Interviewer: The target is an HPt domain-containing protein from Rhodobacterales.

Target sequence: MIDWSQVKSLRADVGPEDFDEVVELFLEEVEEVVTRLKQDADVNELENDLHFLKGSAMNLGFSEFSALCQDGELRAAEGRGDEINLSKVVECYAVSKKAFVTDLPQVLH

Starting binder: SVEEELARRVAKVKRQAKGIPSPSGQRFAMLLGWILEVYRMAKRRGDRAKMERVASLIRRVLRAYKRAHPEVLAMIAAGIDPRNV

The two are predicted to dock like this:
């Protein structure tokens, strides 16, 4: 579910001093986008939104969420944005975030 | 401008990652690209406080990376300035 090797690599790359702030920034920006997708998705921005979510998910090790966002991004690029299951994207993020937040203190110990 | 400074520094890291391919260098280039995009998003919203926070973060992350990987940066910048070696 969470690629913890990637999470540890992220921490090593940014340094322990800034890791919490980088993670906070990722979650802040991702949640703003996810909330918009849940409440009032803009079909004209969908490709860009899913591209951003894919990149964010890769950095946080949200492997399943990243794959869903990539699949959605490809569909949006083909003009098939109405076929994307946005509820599944939102749900996968929620599950991934819960696992990440729950286990992060133990993994970094 | 601040955006142009940040974009140049991120582009330099991306060029270095291509010249000396490694998983950590490529991963770091992607990370910087993502953080730069956050800066641009904040700029589009007019969120100056977040712009300043993100610019500061990019600069700090770059300093930390150079301390951890001076050999990668020095190889590409050998004819320029290896102060971080």
């Amino acid at each position: 579910m969470i690629d913890w090797s990637q999470v540890k690599s992220l921490r090593a790359d940014v340094g322990p001093e800034d890791f919490d702030e980088v993670v906070e920034l990722f979650l802040e920006e991702v949640e703003e986008v996810v909330t918009r997708l849940k409440q009032d998705a803009d079909v004209n921005e969908l490709e860009n939104d899913l591209h951003f979510l894919k990149g964010s998910a890769m950095n946080l090790g949200f492997s399943e969420f990243s794959a869903l966002c990539q699949d959605g991004e490809l569909r949006a690029a083909e003009g098939r944005g109405d076929e994307i299951n946005l509820s599944k994207v939102v749900e996968c993020y929620a599950v991934s975030k819960k696992a990440f937040v729950t286990d992060l203190p133990q993994v970094l110990h | 401008s601040v955006e142009e400074e940040l974009a140049r520094r991120v582009a330099k890291v991306k060029r270095q990652a291509k010249g000396i391919p490694s998983p950590s260098g490529q991963r770091f280039a992607m990370l910087l690209g993502w953080i730069l995009e956050v800066y641009r998003m904040a700029k589009r919203r007019g969120d100056r406080a977040k712009m300043e926070r993100v610019a500061s973060l990019i600069r700090r992350v770059l300093r930390a990376y150079k301390r951890a990987h001076p050999e990668v940066l020095a190889m590409i910048a050998a004819g320029i300035d290896p102060r971080n070696v």

Designer: All structures and changes in binding here are computed, not measured.

Interviewer: Binder residue A78, in helix 3, has no steady target contact. Would you expect A78S to loosen the binder's hold?

Designer: No, the predicted hold is about the same. Serine makes no lasting contact either, and the starting design remains the baseline.

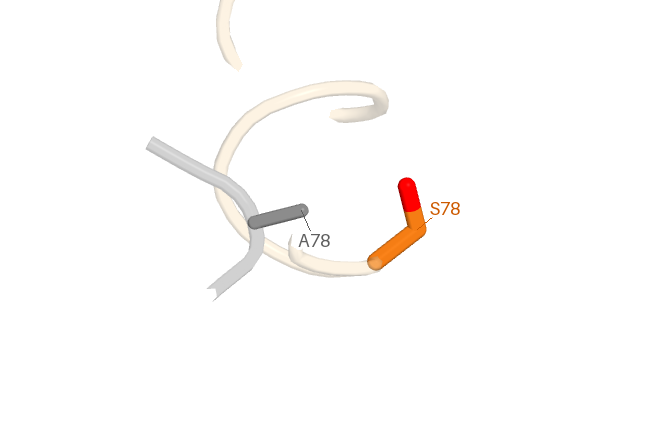
A78S, with the old side chain gray and the new one orange; target residues, otherwise blue, are too distant to appear. Only one of the repeated predictions is pictured each time, with dashes for its possible hydrogen bonds; the text follows the consensus of the predictions, so the two can differ.

Interviewer: If we introduce M30G+W34N+Y65N, should the binder improve?

Designer: In helix 2, M30 grazes target M58 and W34 rests against target F26, F52 and G55; in helix 3, Y65 brushes target D13. Expect no meaningful change. Glycine loses its contact, while N65 stays marginal. N34 gives up target F52 but hydrogen-bonds to the target's G55 backbone, which may compensate. The baseline stays.

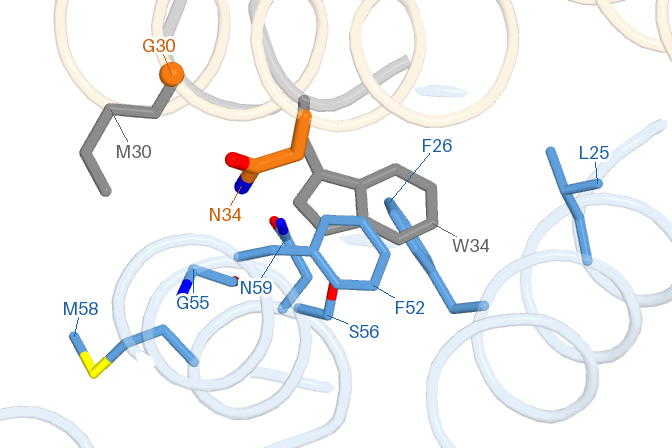
W34N and M30G near target F26, F52, G55 and M58.

Interviewer: E52, in binder helix 3, doesn't engage the target. What happens to predicted affinity with E52V?

Designer: Predicted affinity holds steady. Valine finds no partner either, and the mutation is dropped.

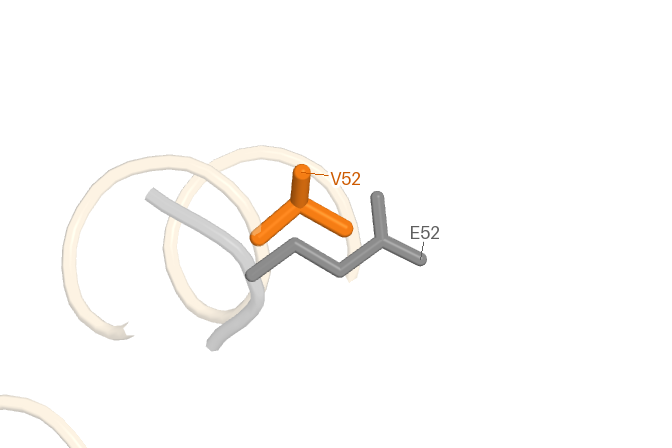
E52V, with no target residue near enough to draw.

Interviewer: Would G25L be expected to raise or lower binding? That helix 2 glycine has no stable target contact.

Designer: Raise it, the predictions say, so G25L joins the baseline. Leucine makes no steady contact itself, but binder Y65 now settles against target D13. Leucine favors helices more than glycine does, so it may steady helix 2.

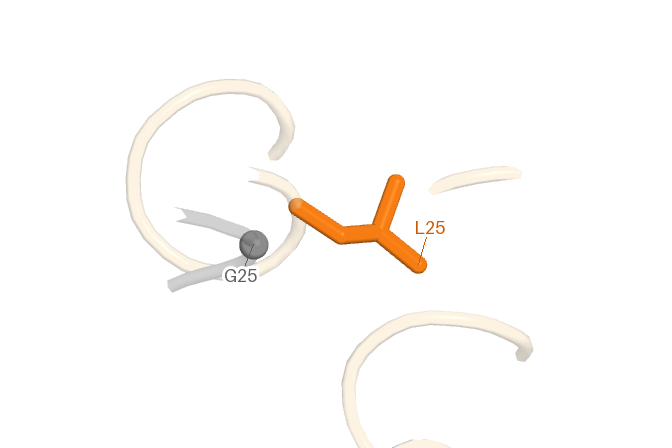
G25L, with no target residue in drawing range.

Interviewer: Is the A7S+R67K+P70A variant predicted to hold on as well as the baseline?

Designer: Of the old residues, only R67 in helix 3 engages the target, through a salt bridge to its E17; A7 is in helix 1 and P70 in helix 3. The modelled hold is far better, making this the baseline.

None of the new residues touches the target steadily, but the interface shifts. Binder M30 meets target N59, and binder L31 trades target F26 for V22 while its backbone hydrogen-bonds to target N59. Binder W34 and V38 lose target G55 and L25, respectively. Removing a helical proline might let the binder settle differently, though no single mutation can be credited.

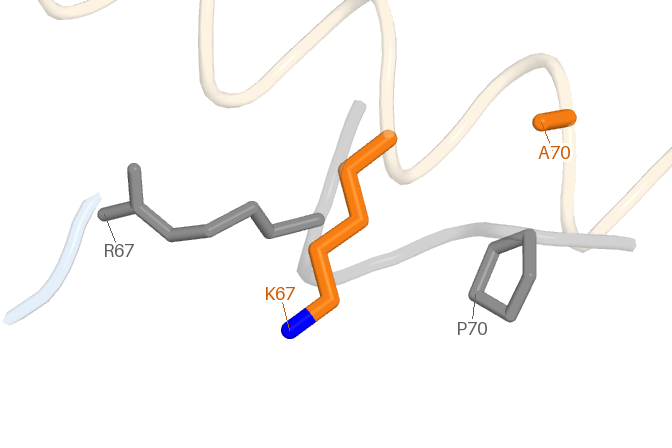
R67K and P70A, with no target residue close enough to show.

Interviewer: F28, in binder helix 2, lies against target D13, while binder S7 and Y65 now lack steady contacts. Would you expect S7K+F28Y+Y65F to loosen the hold?

Designer: No, the computed hold is essentially unchanged. Y28 keeps the packing and adds a hydrogen bond to the target's D13 backbone, while K7 and F65 stay unengaged. The baseline stands.

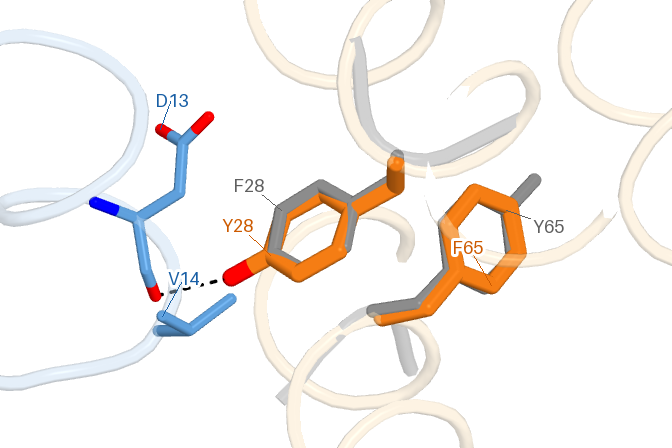
F28Y and Y65F with target D13 and V14.

Interviewer: Should we expect an improvement from M30S+R45N+V54F?

Designer: In helix 2, M30 contacts target M58 and N59, and R45 pairs with target E29; V54, in helix 3, touches target L25. Expect a decline, so the baseline stays. S30 hydrogen-bonds to target N59 and F54 still meets target L25, but N45 loses the salt bridge. Lost charge pairing, lost methionine packing or the bulkier ring could each contribute.

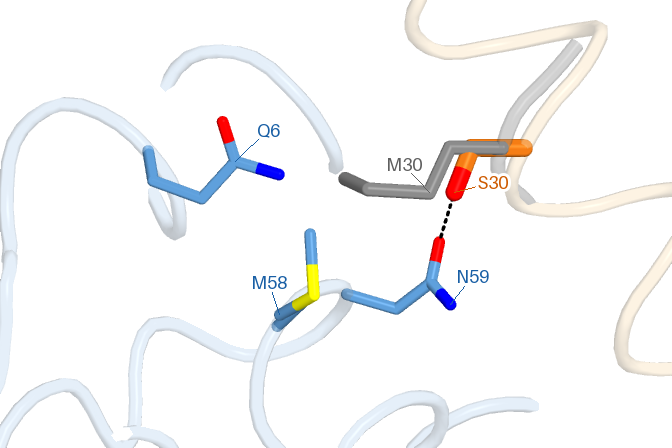
M30S with target Q6, M58 and N59.

Interviewer: What happens to computed affinity when F28K alone replaces the ring resting on target D13?

Designer: Predicted affinity falls sharply, and the variant is discarded. Lysine forms a salt bridge with that aspartate, yet binder S24 loses its hydrogen bond to it, and binder M30 leaves target M58 and N59. The ring probably helps seat helix 2 in a way that a complementary charge cannot.

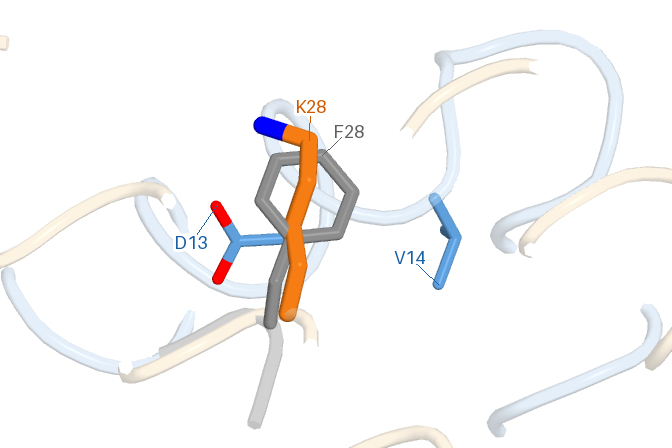
F28K beside target D13 and V14.

Interviewer: Relative to the baseline, would F28L+W34F+R60Y be expected to raise or lower binding?

Designer: F28 sits on target D13. W34 spans target L25, F26, F52 and S56, hydrogen-bonding to the serine, and R60 in helix 3 bridges to target D18 and E21. Predicted binding is much lower, so nothing carries forward. L28 keeps its partner, but F34 reaches only target F26 and G55, and Y60 just skims target D18. Binder M30 again loses its packing. Any of the mutations could be responsible.

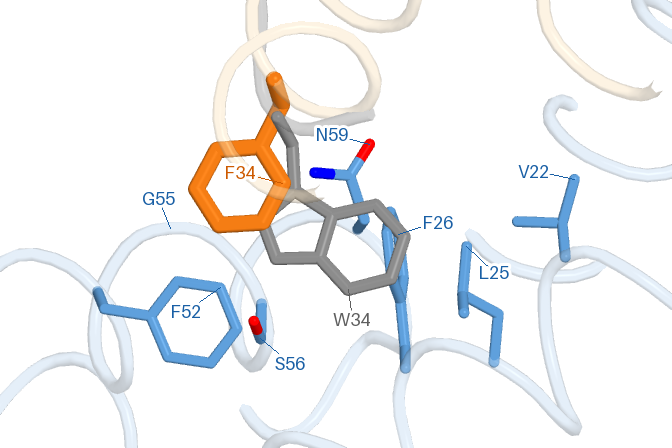
W34F among target L25, F26, F52, G55 and S56.

Interviewer: Is W34V+V38L+V61L expected to hold on as well as the baseline?

Designer: Besides W34 on that same patch, this changes V38 in helix 2, against target E29 and F52, and V61 in helix 3, against target V14. The predicted hold is far weaker, and the baseline stays. V34 touches only target F26 and G55, L38 adds target L25 and F26, and L61 keeps its partner. Binder S24 and M30 lose contacts, suggesting that the reshaped surface seats differently.

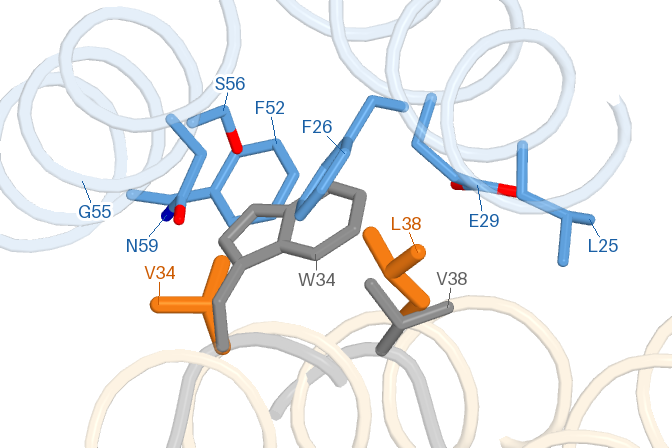
W34V and V38L with target L25, F26, E29, F52 and G55.

Interviewer: Would you expect R27L+R53N+R60T to loosen the hold?

Designer: R27, in helix 2, touches target S9 and pairs with target D13. In helix 3, R53 pairs with target E21, E24 and E28, and R60 with target D18 and E21. Yes, the modelled hold loosens, so the arginines stay. L27 touches target Q6, T60 touches target D18, and N53 disengages. All their salt bridges vanish, a likely cost against such an acidic surface.

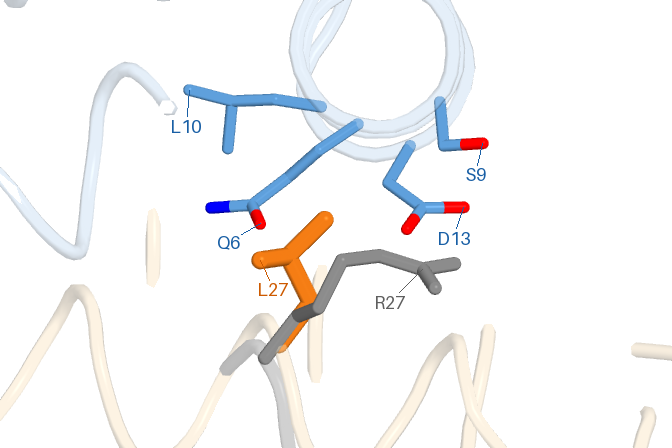
R27L with target Q6, S9, L10 and D13.

Interviewer: If F28Y alone changes the ring lying on target D13, should the binder improve?

Designer: No, predicted binding is about the same. Tyrosine preserves the packing, and its hydrogen bond to the target's D13 backbone brings no evident gain, perhaps because it replaces bonds to water. The baseline keeps F28.

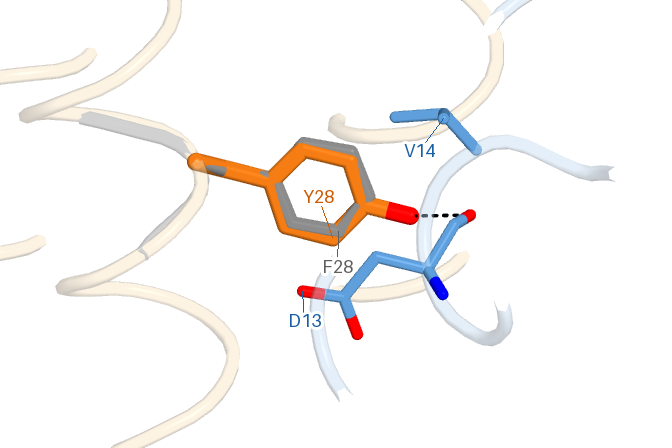
F28Y beside target D13 and V14.

Interviewer: What happens to predicted affinity with R27K+F28I+V61K?

Designer: R27 contacts target S9 and D13, F28 shares that aspartate, and V61 meets target V14. Computed affinity drops steeply, leaving the baseline in place. K27 retains the salt bridge and K61 adds bridges to target E17 and D18, but I28 hardly reaches target D13. Binder S24 and M30 lose contacts as they do with F28K, which points toward the missing ring without isolating it.

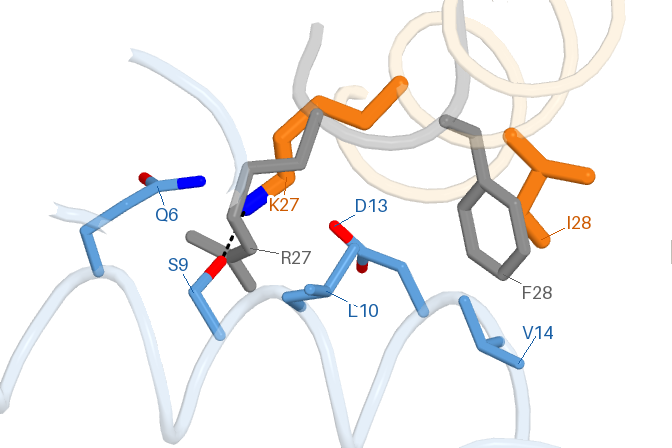
R27K and F28I near target S9, D13 and V14.

Interviewer: L31, in binder helix 2, nestles against target L10 and V22, with its backbone bonded to target N59. Would L31W be expected to raise or lower binding?

Designer: Lower it, by prediction, so leucine stays. Tryptophan adds packing against target N59 and L60, but the backbone hydrogen bond goes, binder M30 loses target M58, and binder V38 loses target F52. It may be too bulky to let its neighbors fit.

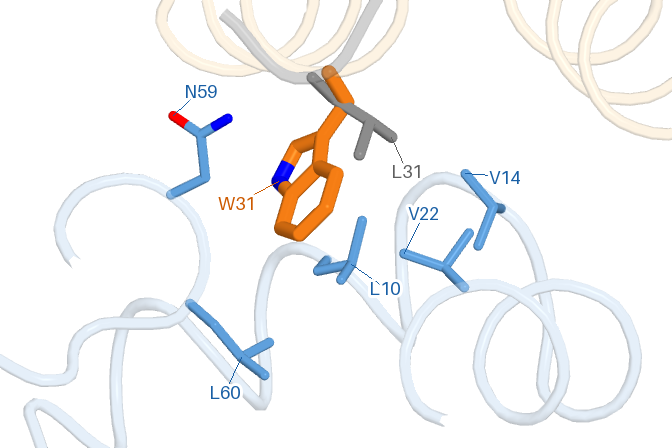
L31W among target L10, V14, V22, N59 and L60.

Interviewer: D81 lies in a binder loop without lasting target contact. Is D81S expected to hold on as well?

Designer: Yes, just as well in the predictions. Serine is equally unengaged, and the baseline is unchanged.

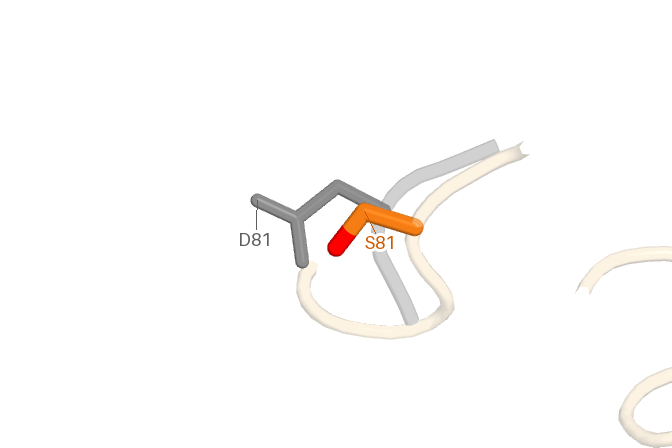
D81S, with no target residue near enough to show.

Interviewer: Would you expect V54I, where the valine meets target L25, to loosen the hold?

Designer: No, the expected hold is much the same. Isoleucine keeps that contact, and binder V38 now shares it. The extra carbon seems tolerated, but isn't carried forward.

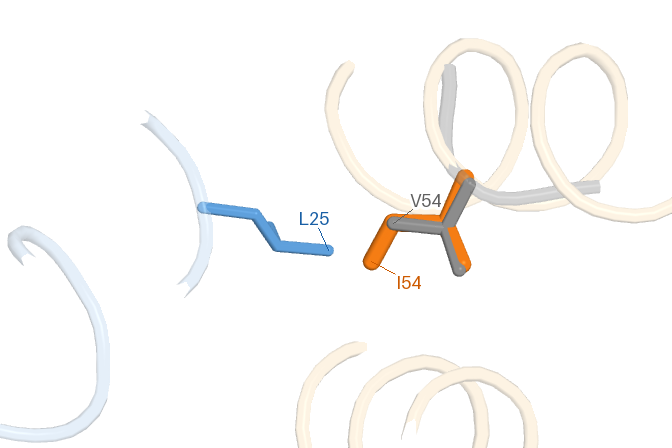
V54I beside target L25.

Interviewer: Should V2E+K14E+A64L improve the binder?

Designer: V2 and K14, in helix 1, have no steady partners on the target, and A64, in helix 3, grazes target D13. Expect no meaningful change. The glutamates stay unengaged, while L64 takes over target V14 from binder V61, possibly an even exchange. The baseline stands.

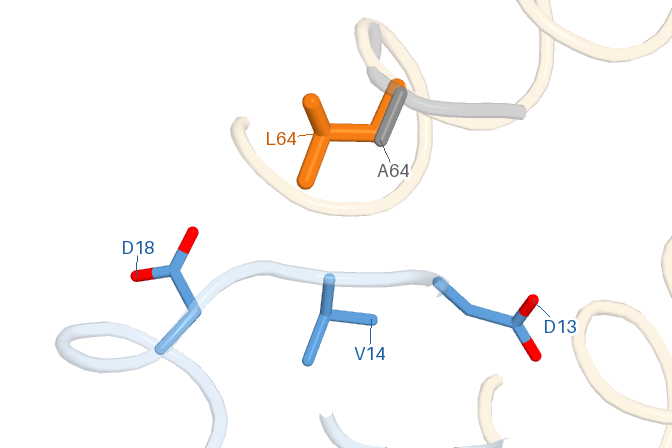
A64L with target D13, V14 and D18.

Interviewer: What does Y39F do to predicted affinity? That helix 2 tyrosine makes no consistent target contact.

Designer: Modelled affinity holds steady. Phenylalanine makes none either, so the hydroxyl appears unimportant for binding. Y39 stays.

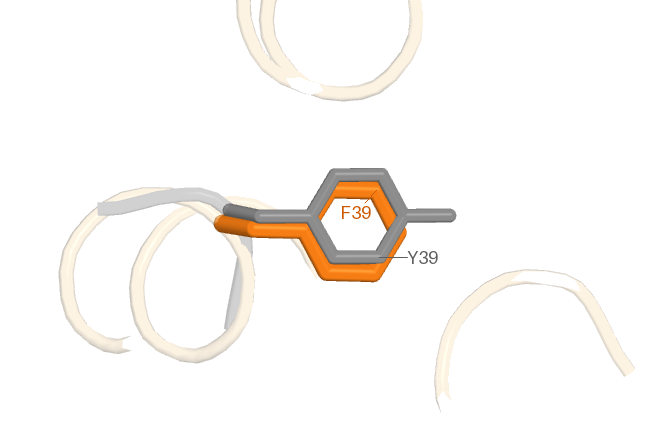
Y39F, with no target residue in drawing range.

Interviewer: Is R27L+E37Y+V54K predicted to raise or lower binding?

Designer: R27 engages target S9 and D13, E37 in helix 2 lies against target F52, and V54 against target L25. Predicted binding is far lower. L27 gives up the salt bridge and touches target Q6. Y37 keeps target F52, but binder W34 and V38 lose it. K54 bridges to target E21, yet puts a charge beside the target's nonpolar L25. Each could hurt, and the baseline stays.

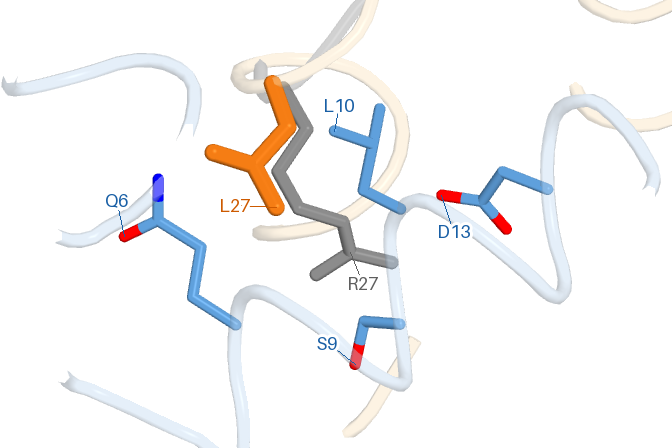
R27L near target Q6, S9, L10 and D13.

Interviewer: Which design is best overall?

Designer: The one carrying A7S+G25L+R67K+P70A. It is predicted to bind far better than the start, with a confidently modelled interface.

Final binder: SVEEELSRRVAKVKRQAKGIPSPSLQRFAMLLGWILEVYRMAKRRGDRAKMERVASLIRRVLRAYKKAHAEVLAMIAAGIDPRNV

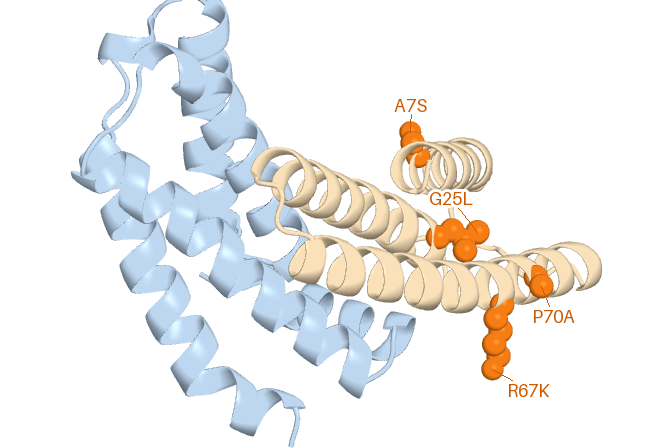
The final complex, with the target pale blue, the binder pale orange and the mutated side chains as orange spheres.

Interviewer: So what does this target want from a binder?

Designer: The predictions favor a closely fitted nonpolar core bordered by positive charge. On binder helix 2, that means phenylalanine or tyrosine at 28 against target D13, and leucine rather than tryptophan at 31 against target L10 and V22. Binder W34, E37, V38 and M41 gather around target F52. Tryptophan is the cautious choice at 34, though it is never changed alone, and a variant with asparagine there matches the starting design.

On binder helix 3, valine or isoleucine suits position 54 against target L25, with binder L57 and V61 continuing the nonpolar strip. Around that core, binder R27, R45, K50, R53 and R60 pair with the target's acidic residues.

The predictions disfavor losing the ring at 28, overfilling 31 or removing several arginines together. New salt bridges don't ensure a gain, and variants predicted to be weaker often lose the contacts of binder S24 with target D13 and binder M30 with target M58 and N59. The predicted gains come from positions without steady contacts in the final design, so they favor keeping the contact face while adjusting the helices that probably position it.